# Binding a Dibbivirus tail assembly chaperone

The surface covered here is largely helical and hydrophobic, with charged residues among the nonpolar ones. It belongs to a Dibbivirus tail assembly chaperone, possibly a single domain of it, and the binder is an 89-residue helical miniprotein. All structures and binding effects are computed, not measured.

Target: MNLHTFVIGEGETEKEYQMIQLDAFKANMYLLKLKGKIGKALSGGLDSEASNLMSLIDEKTIEEIIFPLMRDCALTCTSDKTKLDGKEGMNKIFTAETLDDFYLVAWEVVKFNFGPFISKMAKNLFGLELTEVSRLMKEKMKEVGKSGFATISTQNTGSGVQ

Starting binder: MSVRAAIFRLVSNFFLLSIFLPGEDIDSGDILSSGITKERLKSIIKALKKEARSMYEELKKTSPPKEVEFFKEVYDVIMKAYDHGEKKL

Predicted starting complex, target first:
Amino acid sequence: MNLHTFVIGEGETEKEYQMIQLDAFKANMYLLKLKGKIGKALSGGLDSEASNLMSLIDEKTIEEIIFPLMRDCALTCTSDKTKLDGKEGMNKIFTAETLDDFYLVAWEVVKFNFGPFISKMAKNLFGLELTEVSRLMKEKMKEVGKSGFATISTQNTGSGVQ
Amino acid sequence: MSVRAAIFRLVSNFFLLSIFLPGEDIDSGDILSSGITKERLKSIIKALKKEARSMYEELKKTSPPKEVEFFKEVYDVIMKAYDHGEKKL
């Protein structure tokens, strides 16, 4: 009942994950850590690197905030029967070609634990439902994958007709 | 940058900004988590819009038109949201 199940990836790279929502104390602790990290970077001004907020999520942030958050949620890739709570799990589940799926998983964890808070802000300021944006992102990323496969298949088969 | 990566980056920037800001009313001009003013927030939104436009222009040059259409569907939603936020601030 407290279990959240979700799927990330496309076709043969598709994998299922499960996690448990944080208790209130830990959720507040991680939310404050994330807000602090983002706020500190934004206070330093915006150059081209800071205008991509994802660039603020460096290796140290992953090790000190993201992995502990995933561990406390008991995040597991059920497809690989592997806990995603550190470098070992990350390296077992993802490759260089699917690395962006790791970040999609991280976003599901953030959304599940902090979604009501984030959704209220997105609705109030931006006039937008976070769940709709997340759904649209996943849908269009999937459609891009299909389009790329069809294009490559048509151009590169060559059939040897030369 | 692939179109798939560009879509992810576009939405993730929006989510990270949304995490930073409070879930409550912003009309007071008092942003709890950082002390950032409404004017500073408008500047951040403008920078994120500039980055999004830059990605769109680059993808139009480098990516198949059908894939660029999928990016644009997300882009239009996010840019409209940023416009709404700028007006409300």
């Amino acid at each position: 009942m407290n279990l959240h199940t979700f799927v990330i990836g496309e076709g043969e790279t598709e994998k299922e994950y499960q996690m448990i929502q944080l208790d209130a104390f830990k959720a507040n602790m991680y939310l404050l850590k994330l807000k602090g990290k983002i706020g500190k970077a934004l206070s330093g001004g915006l150059d081209s690197e800071a205008s991509n907020l994802m660039s603020l999520i460096d290796e140290k942030t992953i090790e000190e905030i993201i992995f502990p958050l995933m561990r406390d949620c008991a995040l597991t890739c059920t497809s690989d029967k592997t806990k995603l709570d550190g470098k070992e799990g990350m390296n077992k589940i993802f490759t260089a070609e699917t690395l962006d799926d790791f970040y999609l998983v991280a976003w599901e964890v953030v959304k599940f634990n902090f979604g009501p808070f984030i959704s209220k802000m997105a609705k109030n300021l931006f006039g937008l439902e976070l769940t709709e944006v997340s759904r649209l992102m996943k849908e269009k990323m999937k459609e891009v994958g299909k389009s790329g496969f069809a294009t490559i298949s048509t151009q590169n088969t060559g059939s040897g007709v030369q | 940058m692939s179109v798939r990566a560009a879509i992810f980056r576009l939405v993730s920037n929006f989510f990270l900004l949304s995490i930073f800001l409070p879930g409550e009313d912003i009309d007071s001009g008092d942003i709890l988590s950082s002390g950032i003013t409404k004017e500073r927030l408008k500047s951040i939104i403008k920078a994120l819009k500039k980055e999004a436009r830059s990605m769109y222009e680059e993808l139009k040059k480098t990516s198949p038109p059908k894939e660029v259409e999928f990016f644009k569907e997300v882009y239009d939603v996010i840019m409209k949201a940023y416009d709404h936020g700028e007006k409300k601030l």

Each design is compared with the parent, the best design so far. Mutated positions belong to the binder, and the residues they touch belong to the target.

## R to M at position 4, I to D at 7, F to L at 8

In the first helix, R4 forms salt bridges with the target's E10, D100 and D101, I7 touches M137, K140 and M141, and F8 lies against residues including Y103, L104 and W107. Are these mutations predicted to strengthen binding?

Result: No, it gets much weaker. No reliable pose emerges, so new contacts are unknown. Losing salt bridges and placing a charge near methionines could both contribute.

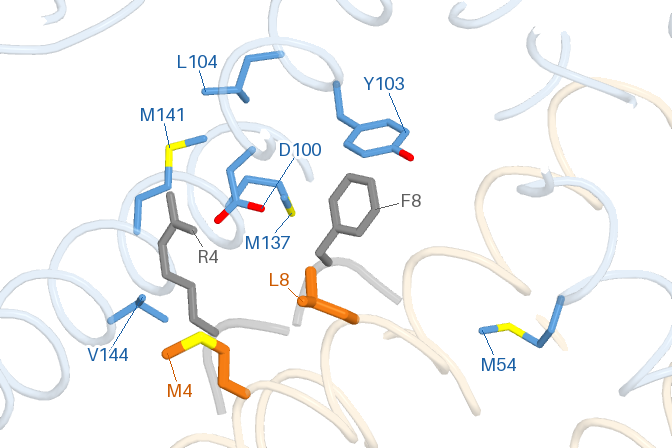
R to M at position 4 and F to L at 8 near D100, Y103 and L104, with old side chains gray, new ones orange and target residues blue. Throughout, dashed lines are the polar contacts of just the one model drawn; the discussion ignores those that don't recur across predictions.

## R to I at position 4, F to I at 15, S to F at 18

R4 pairs with the target's acids, F15 contacts W107, L130, V133 and S134, and S18 grazes I118, A122 and F126. Is the predicted effect on affinity enhancing, neutral or detrimental?

Result: Strongly detrimental. F18 gains hydrophobic contacts, but I15 loses V133 and S134, and I4 cannot form salt bridges. Extra packing may not compensate for the missing charge.

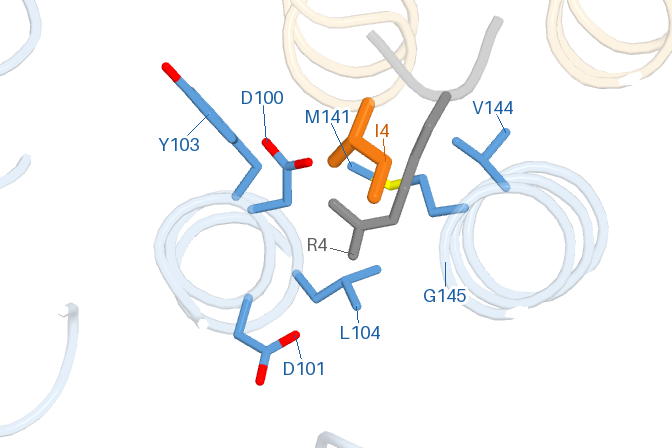
R to I at position 4 near the target's D100, D101 and M141.

## S to A at position 12, I to V at 19, K to H at 88

S12 hydrogen-bonds to the target's W107, I19 touches I38, W107, V110 and I118, and K88 bonds to the N124 backbone. What word describes the predicted change in binding?

Result: None. Both hydrogen bonds disappear, suggesting neither is essential, while V19 retains I38 and I118.

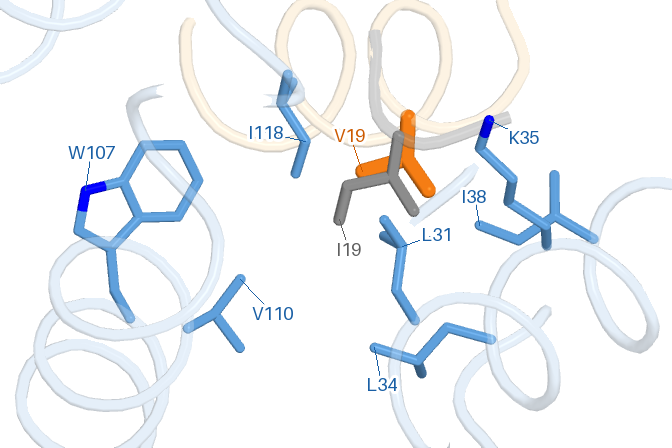
I to V at position 19 near the target's K35, I38 and I118.

## V to W at position 3, F to W at 8

V3 touches the target's V144, and F8 sits among M54, Y103, L104, W107 and M141. Do these tryptophans strengthen modelled binding?

Result: No, it weakens greatly. W3 adds K140 and M141, but W8 keeps only L104 and W107, and the binder's R4 loses its bridge to D100. The larger rings may unseat the helix.

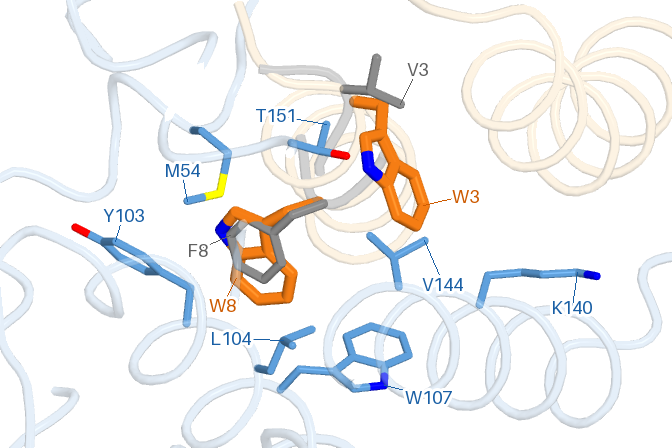
V to W at position 3 and F to W at 8 near the target's L104, W107 and V144.

## P to A at position 22, E to D at 51, F to A at 70

The loop residue P22 grazes the target's K35 and M121, E51 brushes S51, and F70 contacts K140, E143 and V144. How would you classify the expected effect on affinity?

Result: Enhancing, and this design becomes the parent. A22 touches F117 and makes a backbone hydrogen bond to K35, perhaps because removing proline frees the backbone. D51 rests against S51, while A70 keeps only K140. No single mutation can be credited.

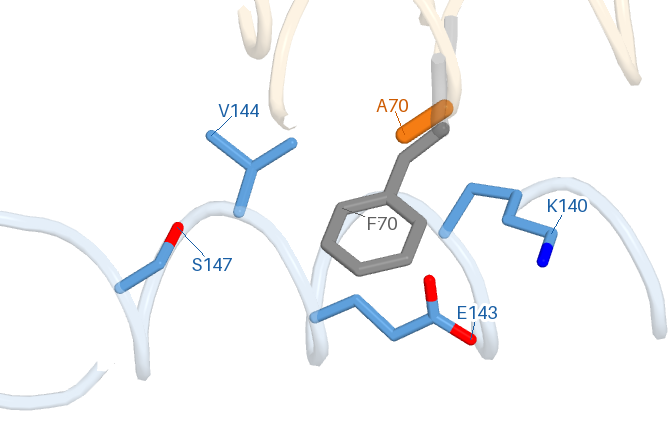
F to A at position 70 near the target's K140, E143 and V144.

## L to Q at position 48, K to I at 50

In the second helix, L48 touches the target's S51 and L53, while K50 has no lasting contact. How does predicted binding change?

Result: Negligibly. Q48 retains L53 and hydrogen-bonds to the A50 and S51 backbones, possibly offsetting its lower hydrophobicity. I50 stays out of the interface.

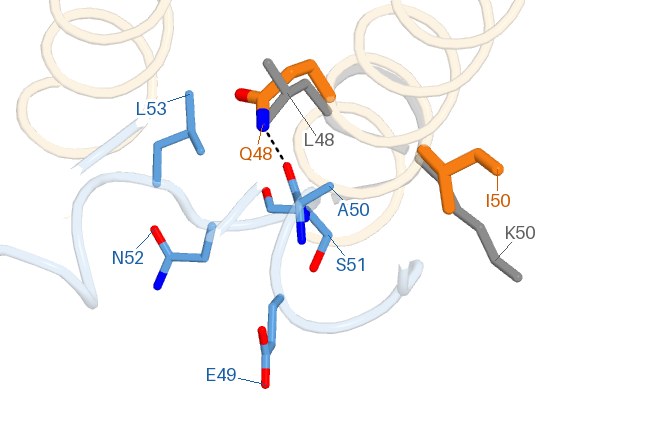
L to Q at position 48 and K to I at 50, with the target's A50, S51 and L53.

## A to M at position 22, A to V at 81

A22 meets the target's K35 and F117, and A81, in the third helix, touches F126 and L128. Do larger side chains strengthen computed binding?

Result: No, it gets much weaker. M22 adds L31 and V81 keeps the same neighbors, but the binder's F8 loses W107 and its F14 loses L128. Added bulk may shift the helices.

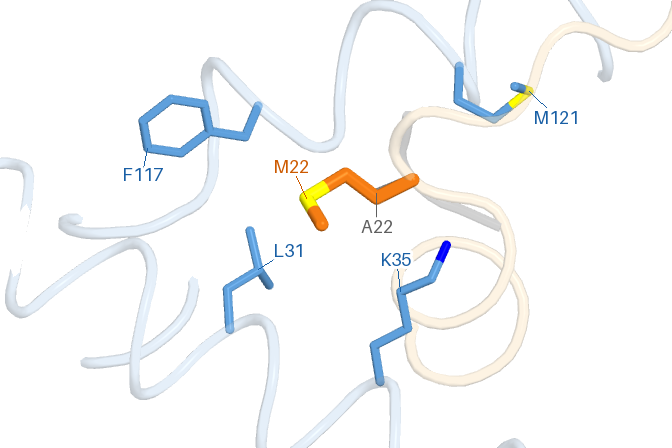
A to M at position 22 near the target's L31, K35 and F117.

## G to V at position 23, A to W at 81

G23 skims the target's F117 from the loop, and A81 rests on F126 and L128. Is the modelled effect enhancing, neutral or detrimental?

Result: Strongly detrimental. V23 makes little contact, W81 trades F126 for V133, and several first-helix contacts disappear. Crowding at 81 is plausible, though the loop may also need glycine's flexibility.

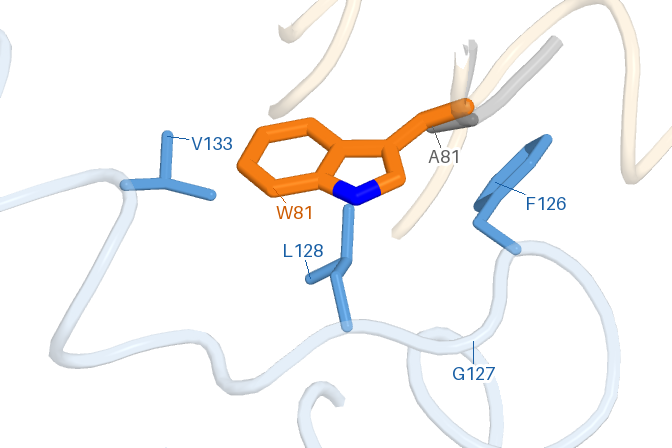
A to W at position 81 near the target's F126, L128 and V133.

## I to M at position 26, H to V at 84

I26 touches the target's L125, while H84 bonds to that residue's backbone and contacts F126. Which word sums up the expected change in binding?

Result: None. M26 adds M121, and V84 keeps F126 without the hydrogen bond. The bond may be dispensable, or the changes may cancel.

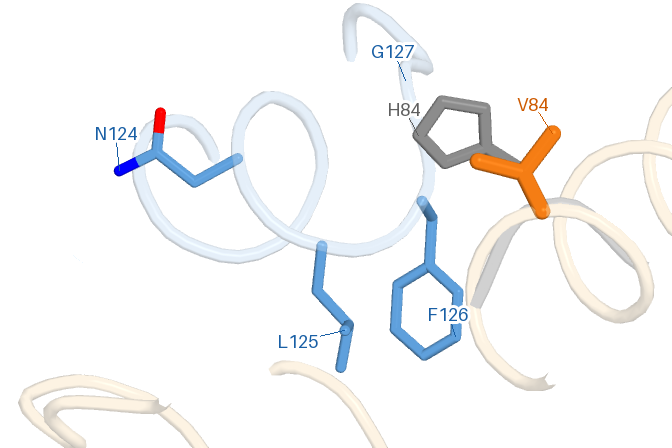
H to V at position 84 near the target's L125 and F126.

## F to A at position 20, A to R at 70

F20 covers the target's I38, G39 and L42, and A70 touches K140. Is this pair predicted to strengthen binding?

Result: No, it stays about the same. A20 retains only I38. R70 forms a salt bridge with E143 but approaches the positive K140, so attraction and repulsion may offset each other.

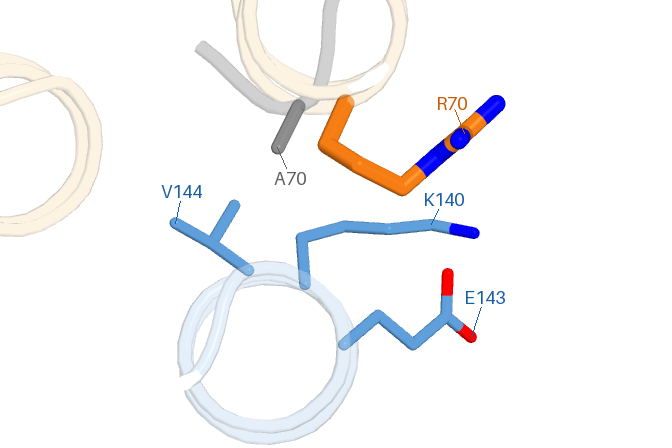
A to R at position 70 near the target's K140 and E143.

## D to S at position 51, V to I at 74

D51 touches the target's S51, and V74 contacts L136 and K140. How would you classify the computed effect on affinity?

Result: Neutral. The new serine hydrogen-bonds to the backbone of the target's S51, and I74 keeps the same partners. These modest swaps probably preserve the fit.

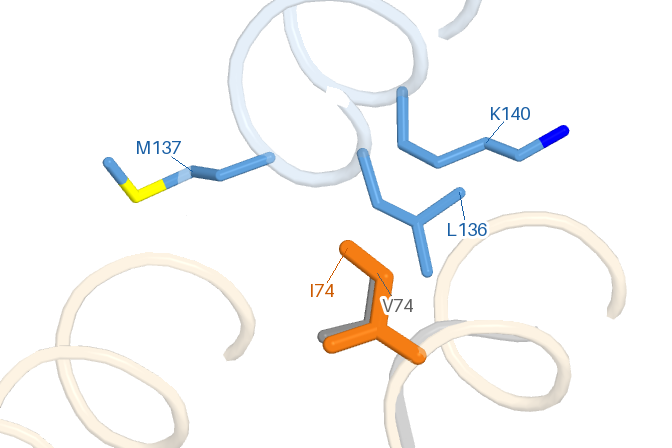
V to I at position 74 near the target's L136 and K140.

## D to E at position 51, V to W at 77, A to Y at 81

D51 meets the target's S51, V77 touches L128 and L136, and A81 lies against F126 and L128. What word captures the predicted consequence for binding?

Result: Decline, and a large one. E51 keeps its contact, W77 trades L128 for E132, and Y81 adds G127 and V133. Every design enlarging position 81 fares much worse, suggesting limited room, although each also carries other mutations.

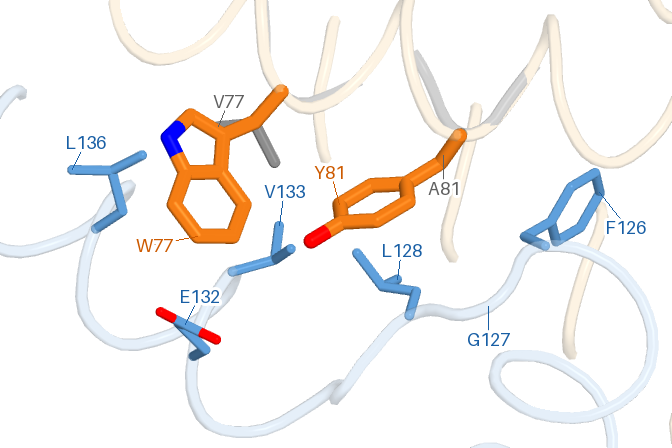
V to W at position 77 and A to Y at 81 near the target's F126, L128 and L136.

## E to D at position 24, I to Y at 45, L to F at 48

E24 grazes the target's M121, I45 grazes F126, and L48 touches S51 and L53. Do these mutations strengthen modelled binding?

Result: No, it gets weaker. D24 remains marginal, Y45 settles against F126 and F48 keeps its neighbors. The binder's N13 loses packing with N52 and L53 and its bond to the M54 backbone, so the rings may disturb that polar attachment.

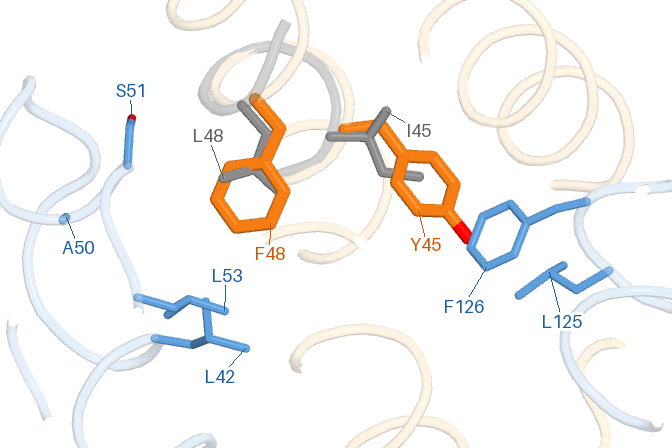
I to Y at position 45 and L to F at 48 near the target's S51, L53 and F126.

## L to D at position 16, R to K at 40

L16 sits among the target's I38, L53, M54, I57 and W107, and R40 bonds to the L42 backbone. Is the expected effect enhancing, neutral or detrimental?

Result: Neutral. K40 only brushes L42. D16 retains I38, L53 and M54 and hydrogen-bonds to S55, which may offset the usual cost of a charge in hydrophobic surroundings.

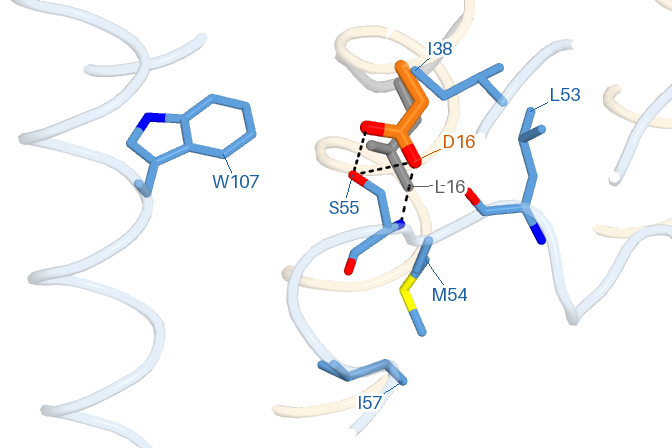
L to D at position 16 near the target's I38, L53, M54 and S55.

## I to Q at position 7, R to L at 9, L to F at 17

I7 contacts the target's M137, K140 and M141, R9 hydrogen-bonds to N52, and L17 touches F126. What happens to predicted binding?

Result: Decline. Q7 loses M137, L9 adds M54 but cannot keep the bond, and F17 stays on F126. As with aspartate earlier, a polar residue at 7 may suit the methionines poorly.

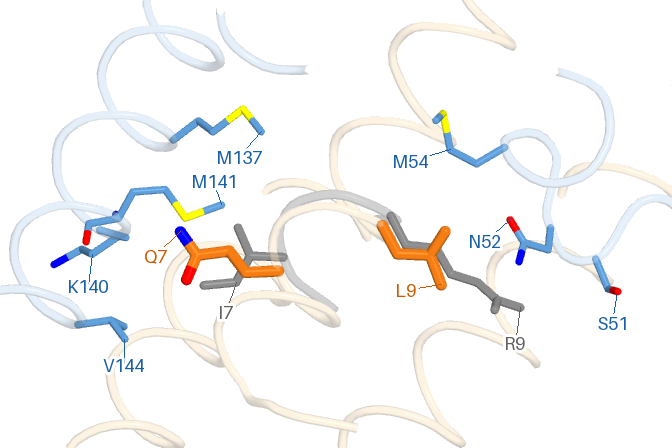
I to Q at position 7 and R to L at 9 near the target's N52, M137 and M141.

## S to V at position 18, I to M at 19

S18 lightly touches the target's I118, M121, A122 and F126, while I19 contacts I38 and I118. Do these mutations strengthen computed binding?

Result: Yes, and this design becomes the parent. V18 sits firmly against the residues serine only grazed, and M19 moves to L34. Valine plausibly fills a hydrophobic gap, though its effect is not isolated. Phenylalanine reaches the same residues in a much poorer design, perhaps because of its bulk or the accompanying mutations.

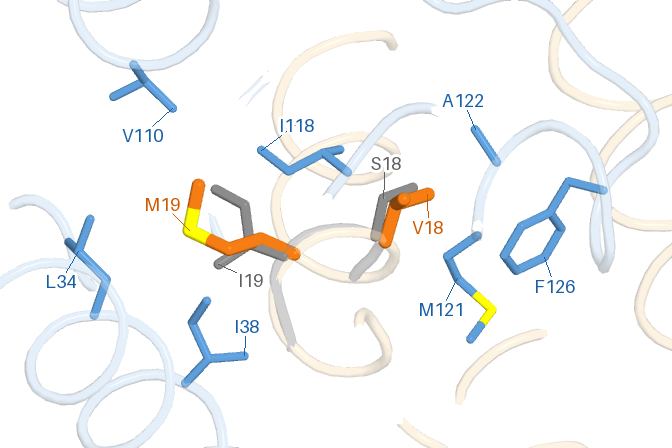
S to V at position 18 and I to M at 19 near the target's L34, I118, M121 and F126.

## F to N at position 20, G to F at 85

F20 covers the target's I38, G39 and L42, and G85 skims L125 and F126. How would you classify the modelled effect on affinity?

Result: Detrimental. N20 keeps I38 and L42 and bonds to the G39 backbone. F85 presses on L125 and F126, while the binder's H84 loses its bond to L125. Since a design with alanine at 20 holds level, crowding at 85 is a reasonable suspect.

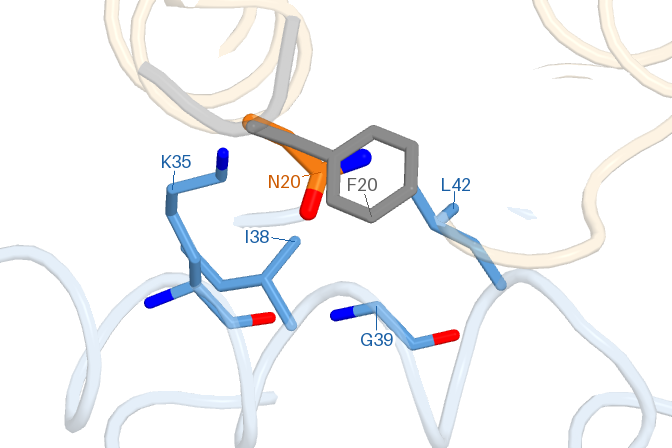
F to N at position 20 near the target's I38, G39 and L42.

## F to R at position 14, L to A at 16, S to D at 43

F14 touches the target's F126 and L128, L16 contacts I38, L53 and M54, and S43 has no stable partner. What word describes the expected consequence for binding?

Result: Decline, and a large one. R14 loses L128, A16 loses M54, and D43 remains without a partner. A charge beside hydrophobic F126 is probably costly, and alanine at 16 offers neither leucine's packing nor aspartate's hydrogen bonds.

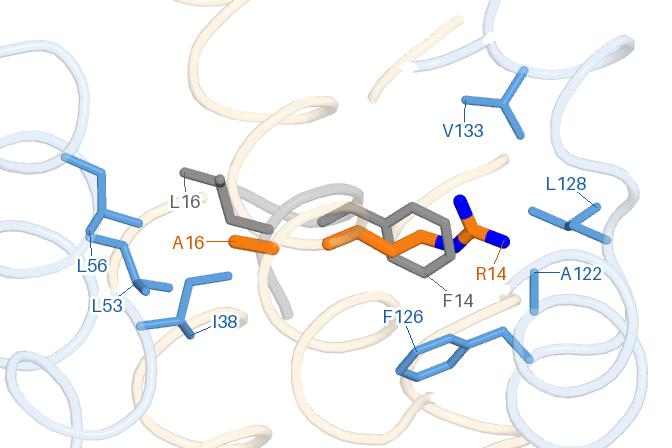
F to R at position 14 and L to A at 16 near the target's I38, L53, F126 and L128.

## What this target wants from a binder

The best design combines S to V at position 18, I to M at 19, P to A at 22, E to D at 51 and F to A at 70. It is predicted to bind far better than the starting binder, with a confidently modelled interface.

Final binder: MSVRAAIFRLVSNFFLLVMFLAGEDIDSGDILSSGITKERLKSIIKALKKDARSMYEELKKTSPPKEVEAFKEVYDVIMKAYDHGEKKL

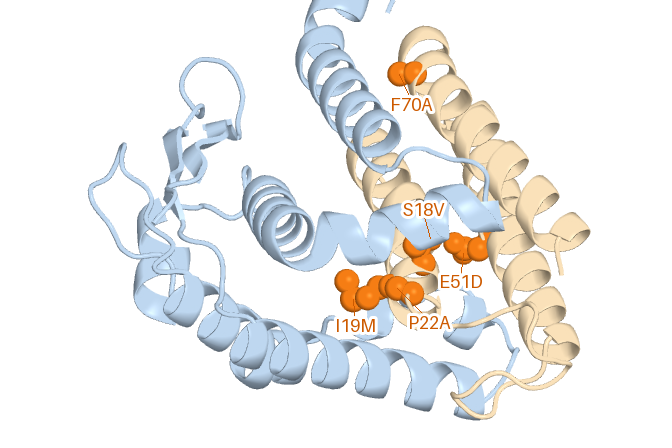
The final complex, with the target pale blue, the binder pale orange and side chains that differ from the start as orange spheres.

Because the mutations come in groups, preferences at single positions are inferences. The predictions favor an interface carried by the binder's first helix: arginine at 4 for the target's D100 and D101, a hydrophobic residue at 7 for M137 and M141, and phenylalanines at 8, 14 and 15 for the surface running from Y103 and W107 to F126 and V133. They also favor keeping the binder's N13 bonded to the L53 and M54 backbones.

Valine at 18 with methionine at 19 suits the target's hydrophobic patch around L34, I118 and M121, and alanine at 22 allows a backbone bond to K35. Binder positions 12, 26, 40, 70, 74, 84 and 88 appear more forgiving.

The predictions argue against removing the charge at 4, putting polar residues at 7 or 14, enlarging the alanine at 81, and crowding in large rings, such as tryptophan at 3, 8 or 77 or phenylalanine at 85.